Changes to an antibody Fv against methylmalonyl-CoA mutase

The target was methylmalonyl-CoA mutase from Urinicoccus, possibly a single domain of it.

Target sequence: MVPIRILVAKPGMDEHDRGARILSYRFREAGMEVIYTGLKQSPAQIVAAVLQEDVDALGISILSGDSKKLLSEILSLLKEKDLFEDLLVFAGGIIDEKDLPALKEQGLAQAFPPGTDLNDVILFVDQHIKIDKE

Starting Fv, numbered sequentially along each chain: VH: EVQLAESGGGLVQPGGSLRLSCAASGFTLSEYWMHWVRQVTGNGLEWVSTINTRGVTGYSDSVKGRFTVSRENAKNALFLQINGLRAGDTAVYYCARPIDRGPAPFDLWGRGTLVTVSS VL: DIQMTQSPSSLSASLGDRVTITCRASQTVYNYLNWYQQKPGKAPKLLIYGASSLAIGVPSRFSGSGSGTDFTLTISSLQPEDFATYYCQQTYQVPKYTFGQGTRLEIK

Backbone model:
């Protein structure tokens, strides 16, 4: 079985990294390969890492800043670089429910509010990534 | 023949505990996502708990912290430990298996086991 | 969390009637929508999965349609064995496999 590869990223000026590091640990504990970008990544840096690391999923962690703007920019860049075909994109943190329909139209698979049980995130990823990859 | 059979229900006082069992036959339980679903008499279905093939567990908010799903591969069985029981937990409890290796839809169901919480 | 709302909550109909039951999700569930039938004292039975695919052994008078947030179960010509309760279920937001509250179909 080929392990799921996940990029966990924190865009913008958000310095709250405990959640992203815990999530990364929990994904690894579940048998996934995790690349954590670290803090303060630009949308362009995140998209470059997606391409360089050939990941199955991108998890974007935002607890402060303008989440709609940052997510929309990342999603636009992913579309521009034609990276959506085999990529699951999800987000965690503070995201206004009013913004979700537009973000999902751009390719966001799911948003998880703060305090979401991390097992629920792992189960969502595990369902939405193909088990048998070539 | 592919089957699921629940057991372990019964009458219990508020605050009590029970251990529900779900025996699988005709297939290897650990190769599937497995679920618990409950139904209050005359009411709708409520998803309760899930365990996937990696052993990752999920719970509905109404039972989180009180219920624990597990499996024993040697017994080919799924279990639900149900603690801190209260009136709202009175229900028929079903175990369910999906149609394939994915999590859904729920194709195979057991007959259910009744849990009654009384004063 | 995604809420599933069924309409109507109960329905009386005569044999041969065309019956329509709807299910609405609070967020898109794409095509991750299943329908189940349940008769008194029995476990639920899968009717339709993926919004529109008939499960094995389900009569062709049952059909499902819709995508995104709005879904419909149709029984084209009601038979005596179709008097039951029907549930929709979303399975996009795992693990929280949310069911609709049910629609009870009764004989008029």
């Amino acid at each position: 079985m080929v392990p799921i590869r996940i990029l966990v990223a924190k865009p913008g000026m958000d310095e709250h990294d405990r959640g992203a590091r815990i999530l990364s640990y929990r994904f690894r504990e579940a048998g996934m390969e995790v690349i954590y970008t670290g803090l303060k990544q630009s949308p362009a840096q995140i998209v470059a890492a997606v391409l360089q690391e050939d990941v199955d999923a991108l998890g974007i962690s935002i607890l402060s800043g303008d989440s709609k703007k940052l997510l929309s920019e990342i999603l636009s860049l992913l579309k521009e670089k034609d990276l959506f075909e085999d990529l699951l994109v999800f987000a965690g943190g503070i995201i206004d429910e009013k913004d979700l329909p537009a973000l999902k139209e751009q390719g966001l698979a799911q948003a998880f509010p703060p305090g979401t049980d991390l097992n629920d995130v792992i189960l969502f990823v595990d369902q939405h990534i193909k088990i048998d990859k070539e | 023949e592919v089957q699921l059979a629940e057991s372990g229900g019964g009458l219990v006082q508020p605050g009590g505990s029970l251990r529900l069992s779900c025996a699988a036959s005709g297939f290897t339980l650990s190769e599937y996502w497995m679920h618990w679903v409950r139904q209050v008499t005359g009411n709708g279905l409520e998803w309760v708990s899930t365990i996937n093939t990696r052993g990752v567990t999920g719970y509905s908010d109404s039972v989180k912290g009180r219920f624990t799903v597990s499996r024993e591969n040697a017994k080919n069985a799924l279990f639900l430990q149900i603690n801190g029981l209260r009136a709202g937990d009175t229900a028929v409890y079903y175990c369910a298996r999906p149609i394939d290796r994915g999590p859904a839809p729920f194709d195979l169901w057991g007959r259910g086991t009744l849990v009654t919480v009384s004063s | 969390d995604i809420q599933m709302t069924q309409s109507p909550s109960s329905l009386s109909a005569s044999l041969g009637d065309r019956v329509t039951i709807t299910c609405r999700a609070s967020q898109t569930v794409y095509n991750y929508l299943n329908w189940y039938q349940q008769k008194p004292g029995k476990a639920p039975k899968l009717l339709i999965y993926g919004a529109s695919s008939l499960a094995i052994g389900v009569p062709s008078r049952f059909s499902g349609s819709g995508s995104g947030t709005d879904f419909t179960l149709t029984i084209s010509s009601l038979q005596p064995e179709d008097f039951a309760t029907y549930y929709c279920q979303q399975t996009y937001q795992v693990p929280k496999y949310t069911f609709g509250q049910g629609t009870r179909l009764e004989i008029k």

All structures and binding effects here are computed predictions, not laboratory measurements.

The first design made the change VH I99L in CDR-H3, where VH Ile99 had no steady contact with the target. Computed binding went up, and this design became the incumbent, the best so far and the basis for further changes. VH Leu99 made no steady contact either, so the contacts do not explain the gain.

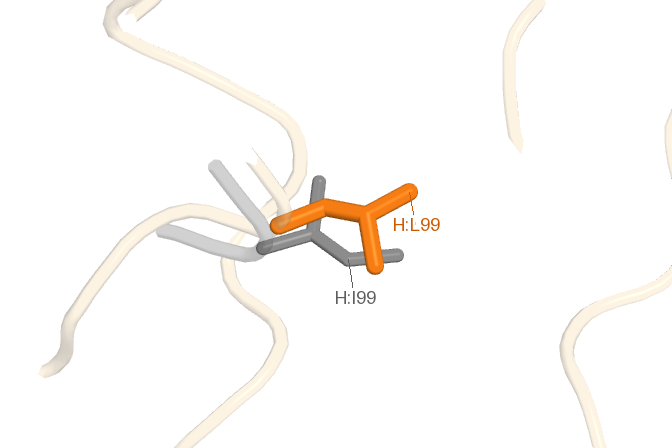
VH I99L, with no target residue near enough to draw; close-ups show old side chains in gray, new ones in orange and target residues in blue. Throughout, dashed lines are the polar contacts of just the one model drawn; the discussion ignores those that don't recur across predictions.

VL Y92F altered CDR-L3. The tyrosine packed against the target's Phe124 and His128, hydrogen-bonded to the backbone of its Ala109, and used its own backbone to bond to His128. (Residues without a VH or VL label belong to the target.) Computed binding went down. Phenylalanine kept the packing and the His128 bond but lacked the hydroxyl to reach Ala109, a loss that probably outweighed a new bond from VL Tyr97 to Gln127.

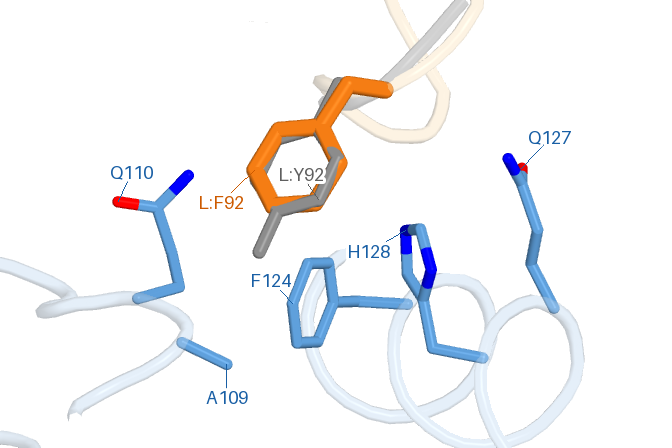
VL Y92F beside Ala109, Phe124 and His128.

The next design combined VL Y92F with VH P103L, replacing a CDR-H3 proline that lay against Gln127. This time computed binding went up, and both changes were carried forward. VH Leu103 reached His128 as well as Gln127, and the backbone of VH Gly102 bonded to Gln127, although several contacts with Asp126 disappeared. Since VL Y92F alone had been unfavorable, the gain appears to have come from the leucine, perhaps through a more adaptable loop.

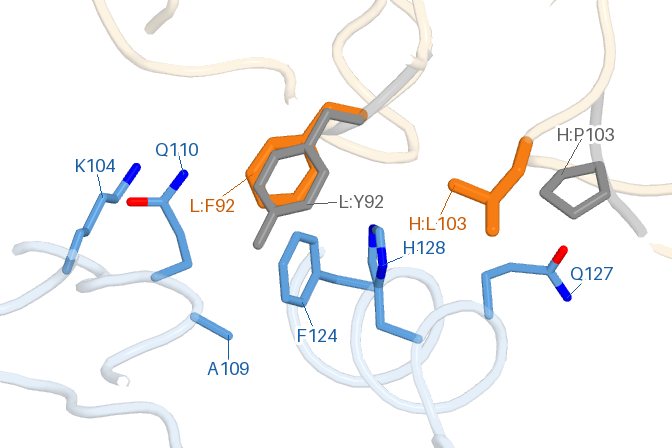
VL Y92F and VH P103L with Ala109, Phe124, Gln127 and His128.

In CDR-H2, VH G58R replaced a glycine that only grazed Asp120 and Leu123. Computed binding went down sharply, and the complex could not be modelled reliably. Arginine might have paired with the aspartate, but there was probably too little room for it.

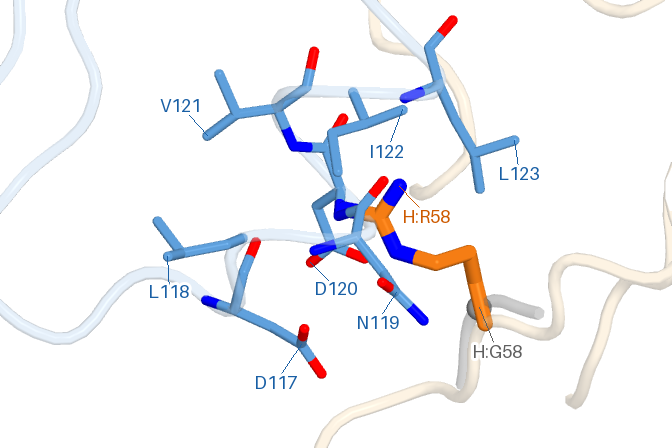
VH G58R laid onto the incumbent's pose, near Asp120 and Leu123.

VH D100G, VL F92Y and VL V94T were then tried together. VH Asp100 had no lasting target contact, VL Phe92 lay against Phe124 and His128, and VL Val94 against Leu123 and Gln127. The result was a large drop in computed binding. Yet VL Tyr92 regained the Ala109 bond and VL Thr94 added packing on Phe124. The contacts leave the drop unexplained, though glycine may have loosened CDR-H3.

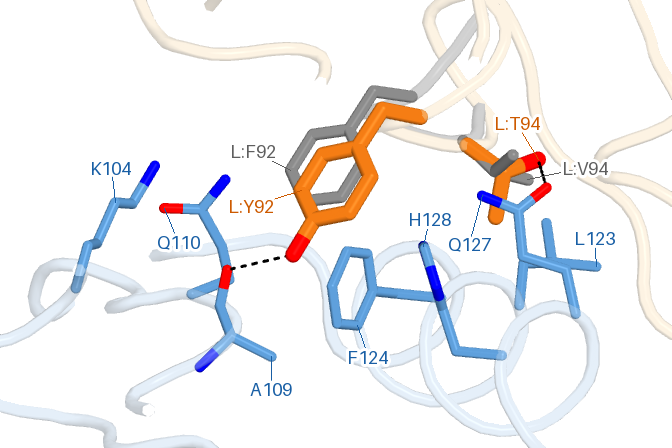
VL F92Y and VL V94T with Ala109, Leu123, Phe124, Gln127 and His128.

Another design carried VH R54F, VL Y32S and VL V94L. VH Arg54 had bonded to the backbone of Ala30, VL Tyr32 had rested on His128, and VL Val94 on Leu123 and Gln127. Computed binding went down steeply. VH Phe54 packed on Ala30 without a hydrogen bond, VL Ser32 lost hold of His128, and VL Leu94 kept only Gln127. Any of these losses could have contributed, despite some recovered contacts with Asp126.

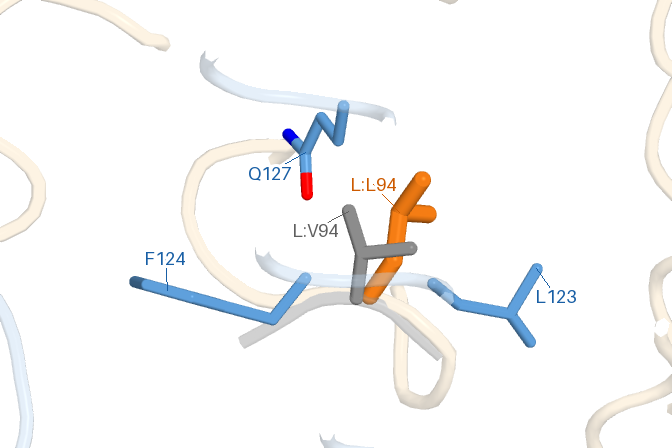
VL V94L near Leu123, Phe124 and Gln127.

VH P98T, VL A55Q and VL V94T came next. Of the old residues, only VL Val94 touched the target steadily, at Leu123 and Gln127. Computed binding went up, and all three changes entered the incumbent. VL Thr94 packed on Leu123, Phe124 and Gln127 and hydrogen-bonded to Gln127 and His128. VH Thr98 and VL Gln55 made no steady contact, and VH Leu103 lost its packing. Threonine, valine-sized but with a hydroxyl, plausibly suits this partly polar patch. It cannot take sole credit, however, and it had formed neither bond in the earlier design that contained it.

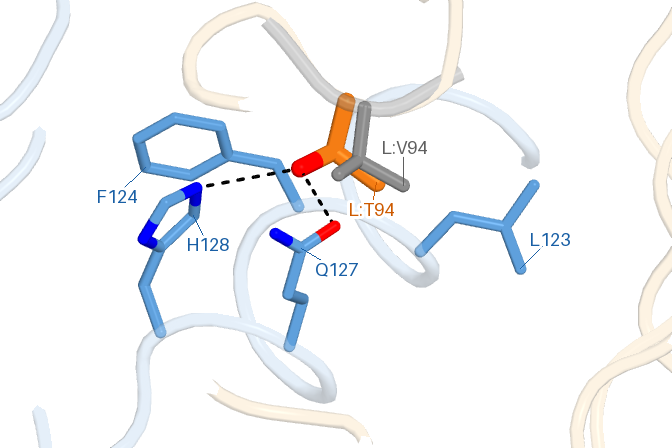
VL V94T with Leu123, Phe124, Gln127 and His128.

In CDR-L1, VL Y30L and VL Y32S removed two tyrosines. VL Tyr30 brushed Lys104, Leu108 and Ala109, while VL Tyr32 packed against His128 and now also bonded to it. Computed binding stayed about level, and the incumbent was retained. VL Leu30 had no steady contact and VL Ser32 scarcely reached His128, while VH Arg101 gained packing on Asp126. Both rings seemed dispensable in this setting.

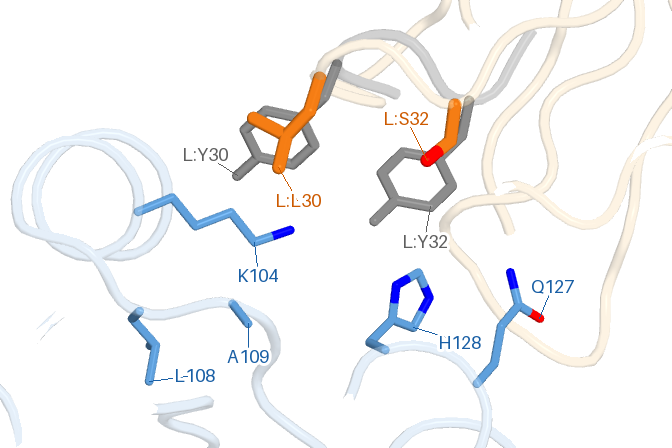
VL Y30L and VL Y32S near Lys104, Leu108, Ala109 and His128.

The following design joined VH N52F, VL Y30M and VL P95T. VH Asn52 packed on Leu123 and bonded to Asp126, VL Tyr30 made only its glancing contacts, and VL Pro95 sat against Asp120 and Leu123. Computed binding went down a long way, with no dependable pose. Losing the asparagine's bond or the proline's rigidity could have been responsible, but the effects cannot be separated.

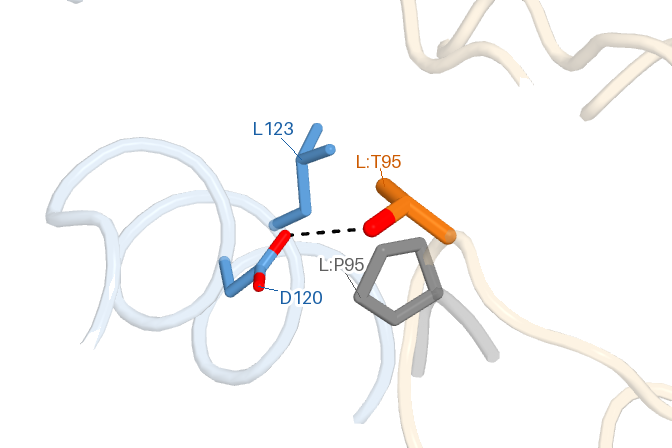
VL P95T beside Asp120 and Leu123.

VH G58L, VL F92Y and VL T94D replaced the glycine near Asp120 and Leu123, the phenylalanine on Phe124 and His128, and the threonine bonded to Gln127 and His128. A large fall in computed binding followed, and the binder's placement was uncertain. Leucine may have crowded VH position 58, as suspected for arginine, and aspartate may have brought charge too close to the greasy Leu123 and Phe124.

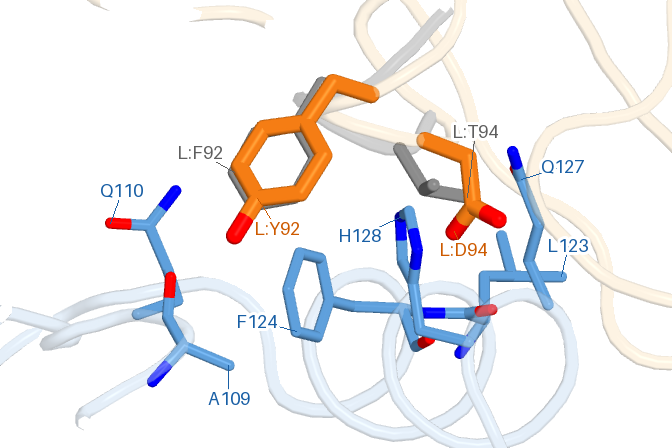
VL F92Y and VL T94D laid onto the incumbent's pose, with Leu123, Phe124, Gln127 and His128.

VL T94F and VL K96Y put aromatic rings in place of that same threonine and of a lysine in marginal contact with Asp120. Computed binding went down markedly. VL Phe94 kept Leu123 and Gln127, with a backbone bond to the latter, but lost Phe124 and the His128 bond. VL Tyr96 found no steady partner. The salt bridge from VH Arg101 to Asp126 and the contacts of VL Tyr32 also vanished, suggesting that the added bulk shifted the interface.

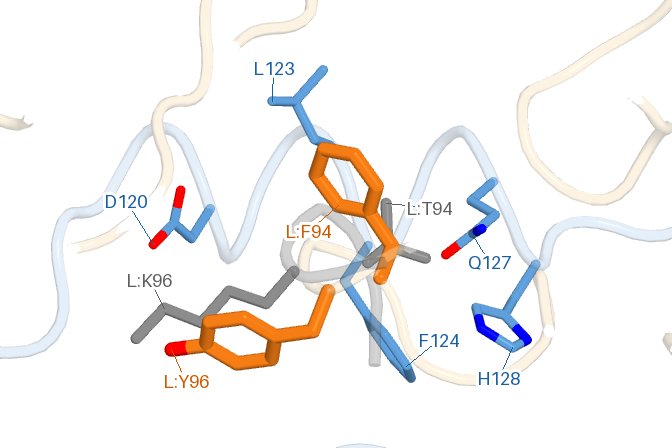
VL T94F and VL K96Y near Asp120, Leu123, Phe124, Gln127 and His128.

VH V56G and VL T94S shortened two side chains. The valine covered Asn119, Ile122 and Leu123, and the threonine adjoined Leu123, Phe124, Gln127 and His128. Again computed binding went down greatly, and no trustworthy pose emerged. Serine retains a hydroxyl, but both changes removed carbon from around Leu123, which probably weakened the hydrophobic packing.

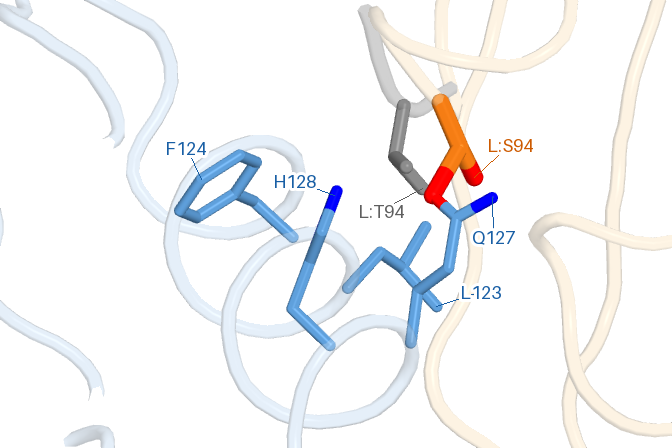
VL T94S with Leu123, Phe124, Gln127 and His128.

VH N52D, made alone, changed the asparagine that touched Leu123 and bonded to Asp126. Computed binding went down heavily. VH Asp52 still packed on Leu123, but the hydrogen bond gave way to a negative charge next to Asp126. With the shape almost unchanged, repulsion and the missing donor are the likely causes.

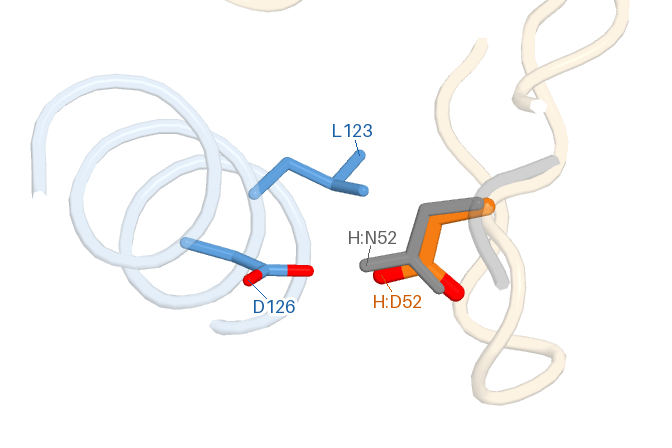
VH N52D beside Leu123 and Asp126.

VH N52Y, VH R101S and VL T94D were combined next. Besides the asparagine on Asp126 and the threonine on Gln127 and His128, they replaced an arginine that formed a salt bridge with Asp126, bonded to its backbone and packed on Gln127. Computed binding went down severely, and the model gave no reliable arrangement. Removing two partners of Asp126 was probably costly, though the new aspartate may have shared the blame.

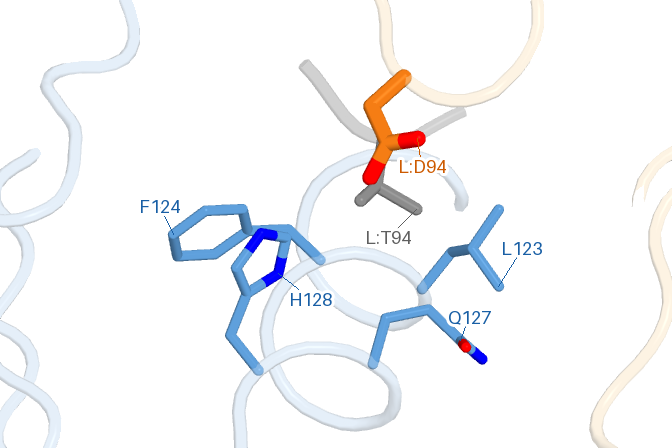
VL T94D with Leu123, Phe124, Gln127 and His128.

VL Q93A and VL P95Y replaced a glutamine that skimmed Gln110 and the proline on Asp120 and Leu123. The pair sent computed binding far down. VL Ala93 only grazed Gln127. VL Tyr95 packed on Phe112, Asp120 and Phe124 but not Leu123, and VL Tyr32 lost His128. Giving up the proline may have reshaped CDR-L3 in a way the new packing could not offset.

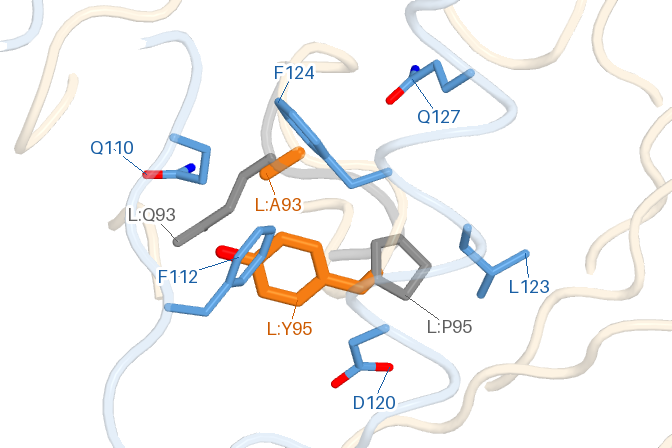
VL Q93A and VL P95Y with Gln110, Phe112, Asp120, Leu123 and Phe124.

VH R101Y was a single change to the arginine that engaged Asp126 and Gln127. Computed binding went down. VH Tyr101 made only faint contact with Gln127, and the loss of both the salt bridge and the bond to the Asp126 backbone probably explains the decline.

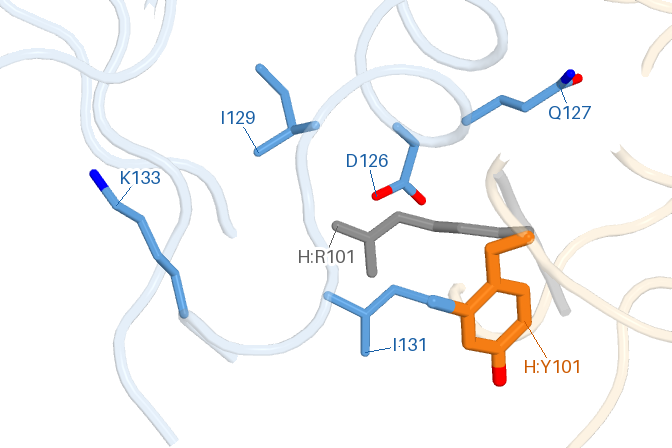
VH R101Y near Asp126, Gln127 and Ile129.

VH R54N was paired with VH A104D. VH Arg54 bonded to the Ala30 backbone, packed on Ala30, Met32 and Asp126, and formed a salt bridge with Asp126, whereas VH Ala104 hardly met Gln127. Computed binding went down by a wide margin. VH Asn54 preserved only the Ala30 bond, and VH Asp104 made no steady contact. The arginine's reach and charge were probably missed, although the added acid may also have hurt.

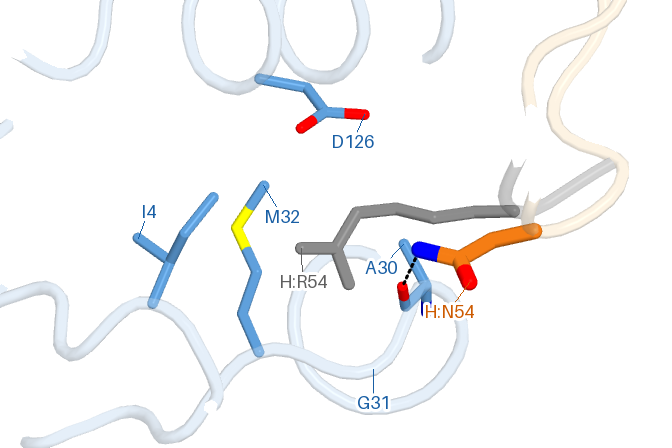
VH R54N with Ala30, Met32 and Asp126.

The best design overall was therefore the seventh, carrying VH P98T, I99L and P103L and VL A55Q, Y92F and V94T. Its predicted binding was far above that of the starting Fv, and its interface was modelled with confidence.

Final sequence: VH: EVQLAESGGGLVQPGGSLRLSCAASGFTLSEYWMHWVRQVTGNGLEWVSTINTRGVTGYSDSVKGRFTVSRENAKNALFLQINGLRAGDTAVYYCARTLDRGLAPFDLWGRGTLVTVSS VL: DIQMTQSPSSLSASLGDRVTITCRASQTVYNYLNWYQQKPGKAPKLLIYGASSLQIGVPSRFSGSGSGTDFTLTISSLQPEDFATYYCQQTFQTPKYTFGQGTRLEIK

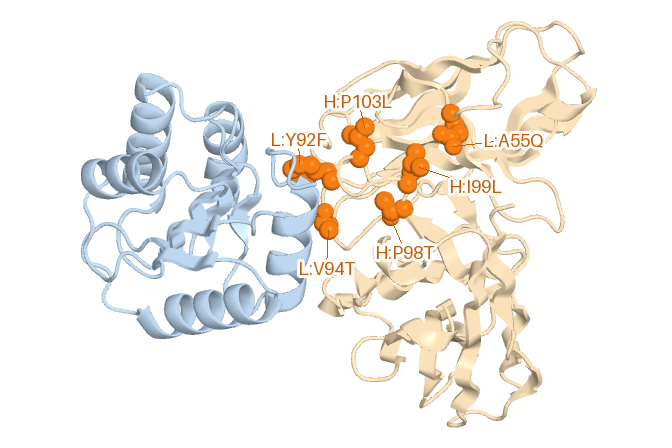
The final complex, with the target in pale blue, the binder in pale orange and side chains that differ from the start as orange spheres.

The predictions favor a binder centered on the target helix from Asn119 to His128. Asp126 calls for hydrogen-bond donors and positive charge, supplied by VH Asn52, VH Arg101 and VH Arg54, which also reaches Ala30 and Met32. Leu123 and Phe124 suit close packing from VH Trp33, VH Val56, VL Pro95 and an aromatic ring at VL 92, where tyrosine did better than phenylalanine in the only direct comparison. Gln127 and His128 suit backbone hydrogen bonds from the CDR3 loops and a small, branched residue at VL 94, threonine in the best design. The CDR-L1 tyrosines appear to matter less.

The predictions argue against negative charge beside Asp126, removal of the arginines that pair with it, and a bulky side chain in place of VH Gly58. Less certainly, because these changes were never made alone, they also disfavor large or acidic residues at VL 94, loss of VL Pro95 and trimming the side chains around Leu123.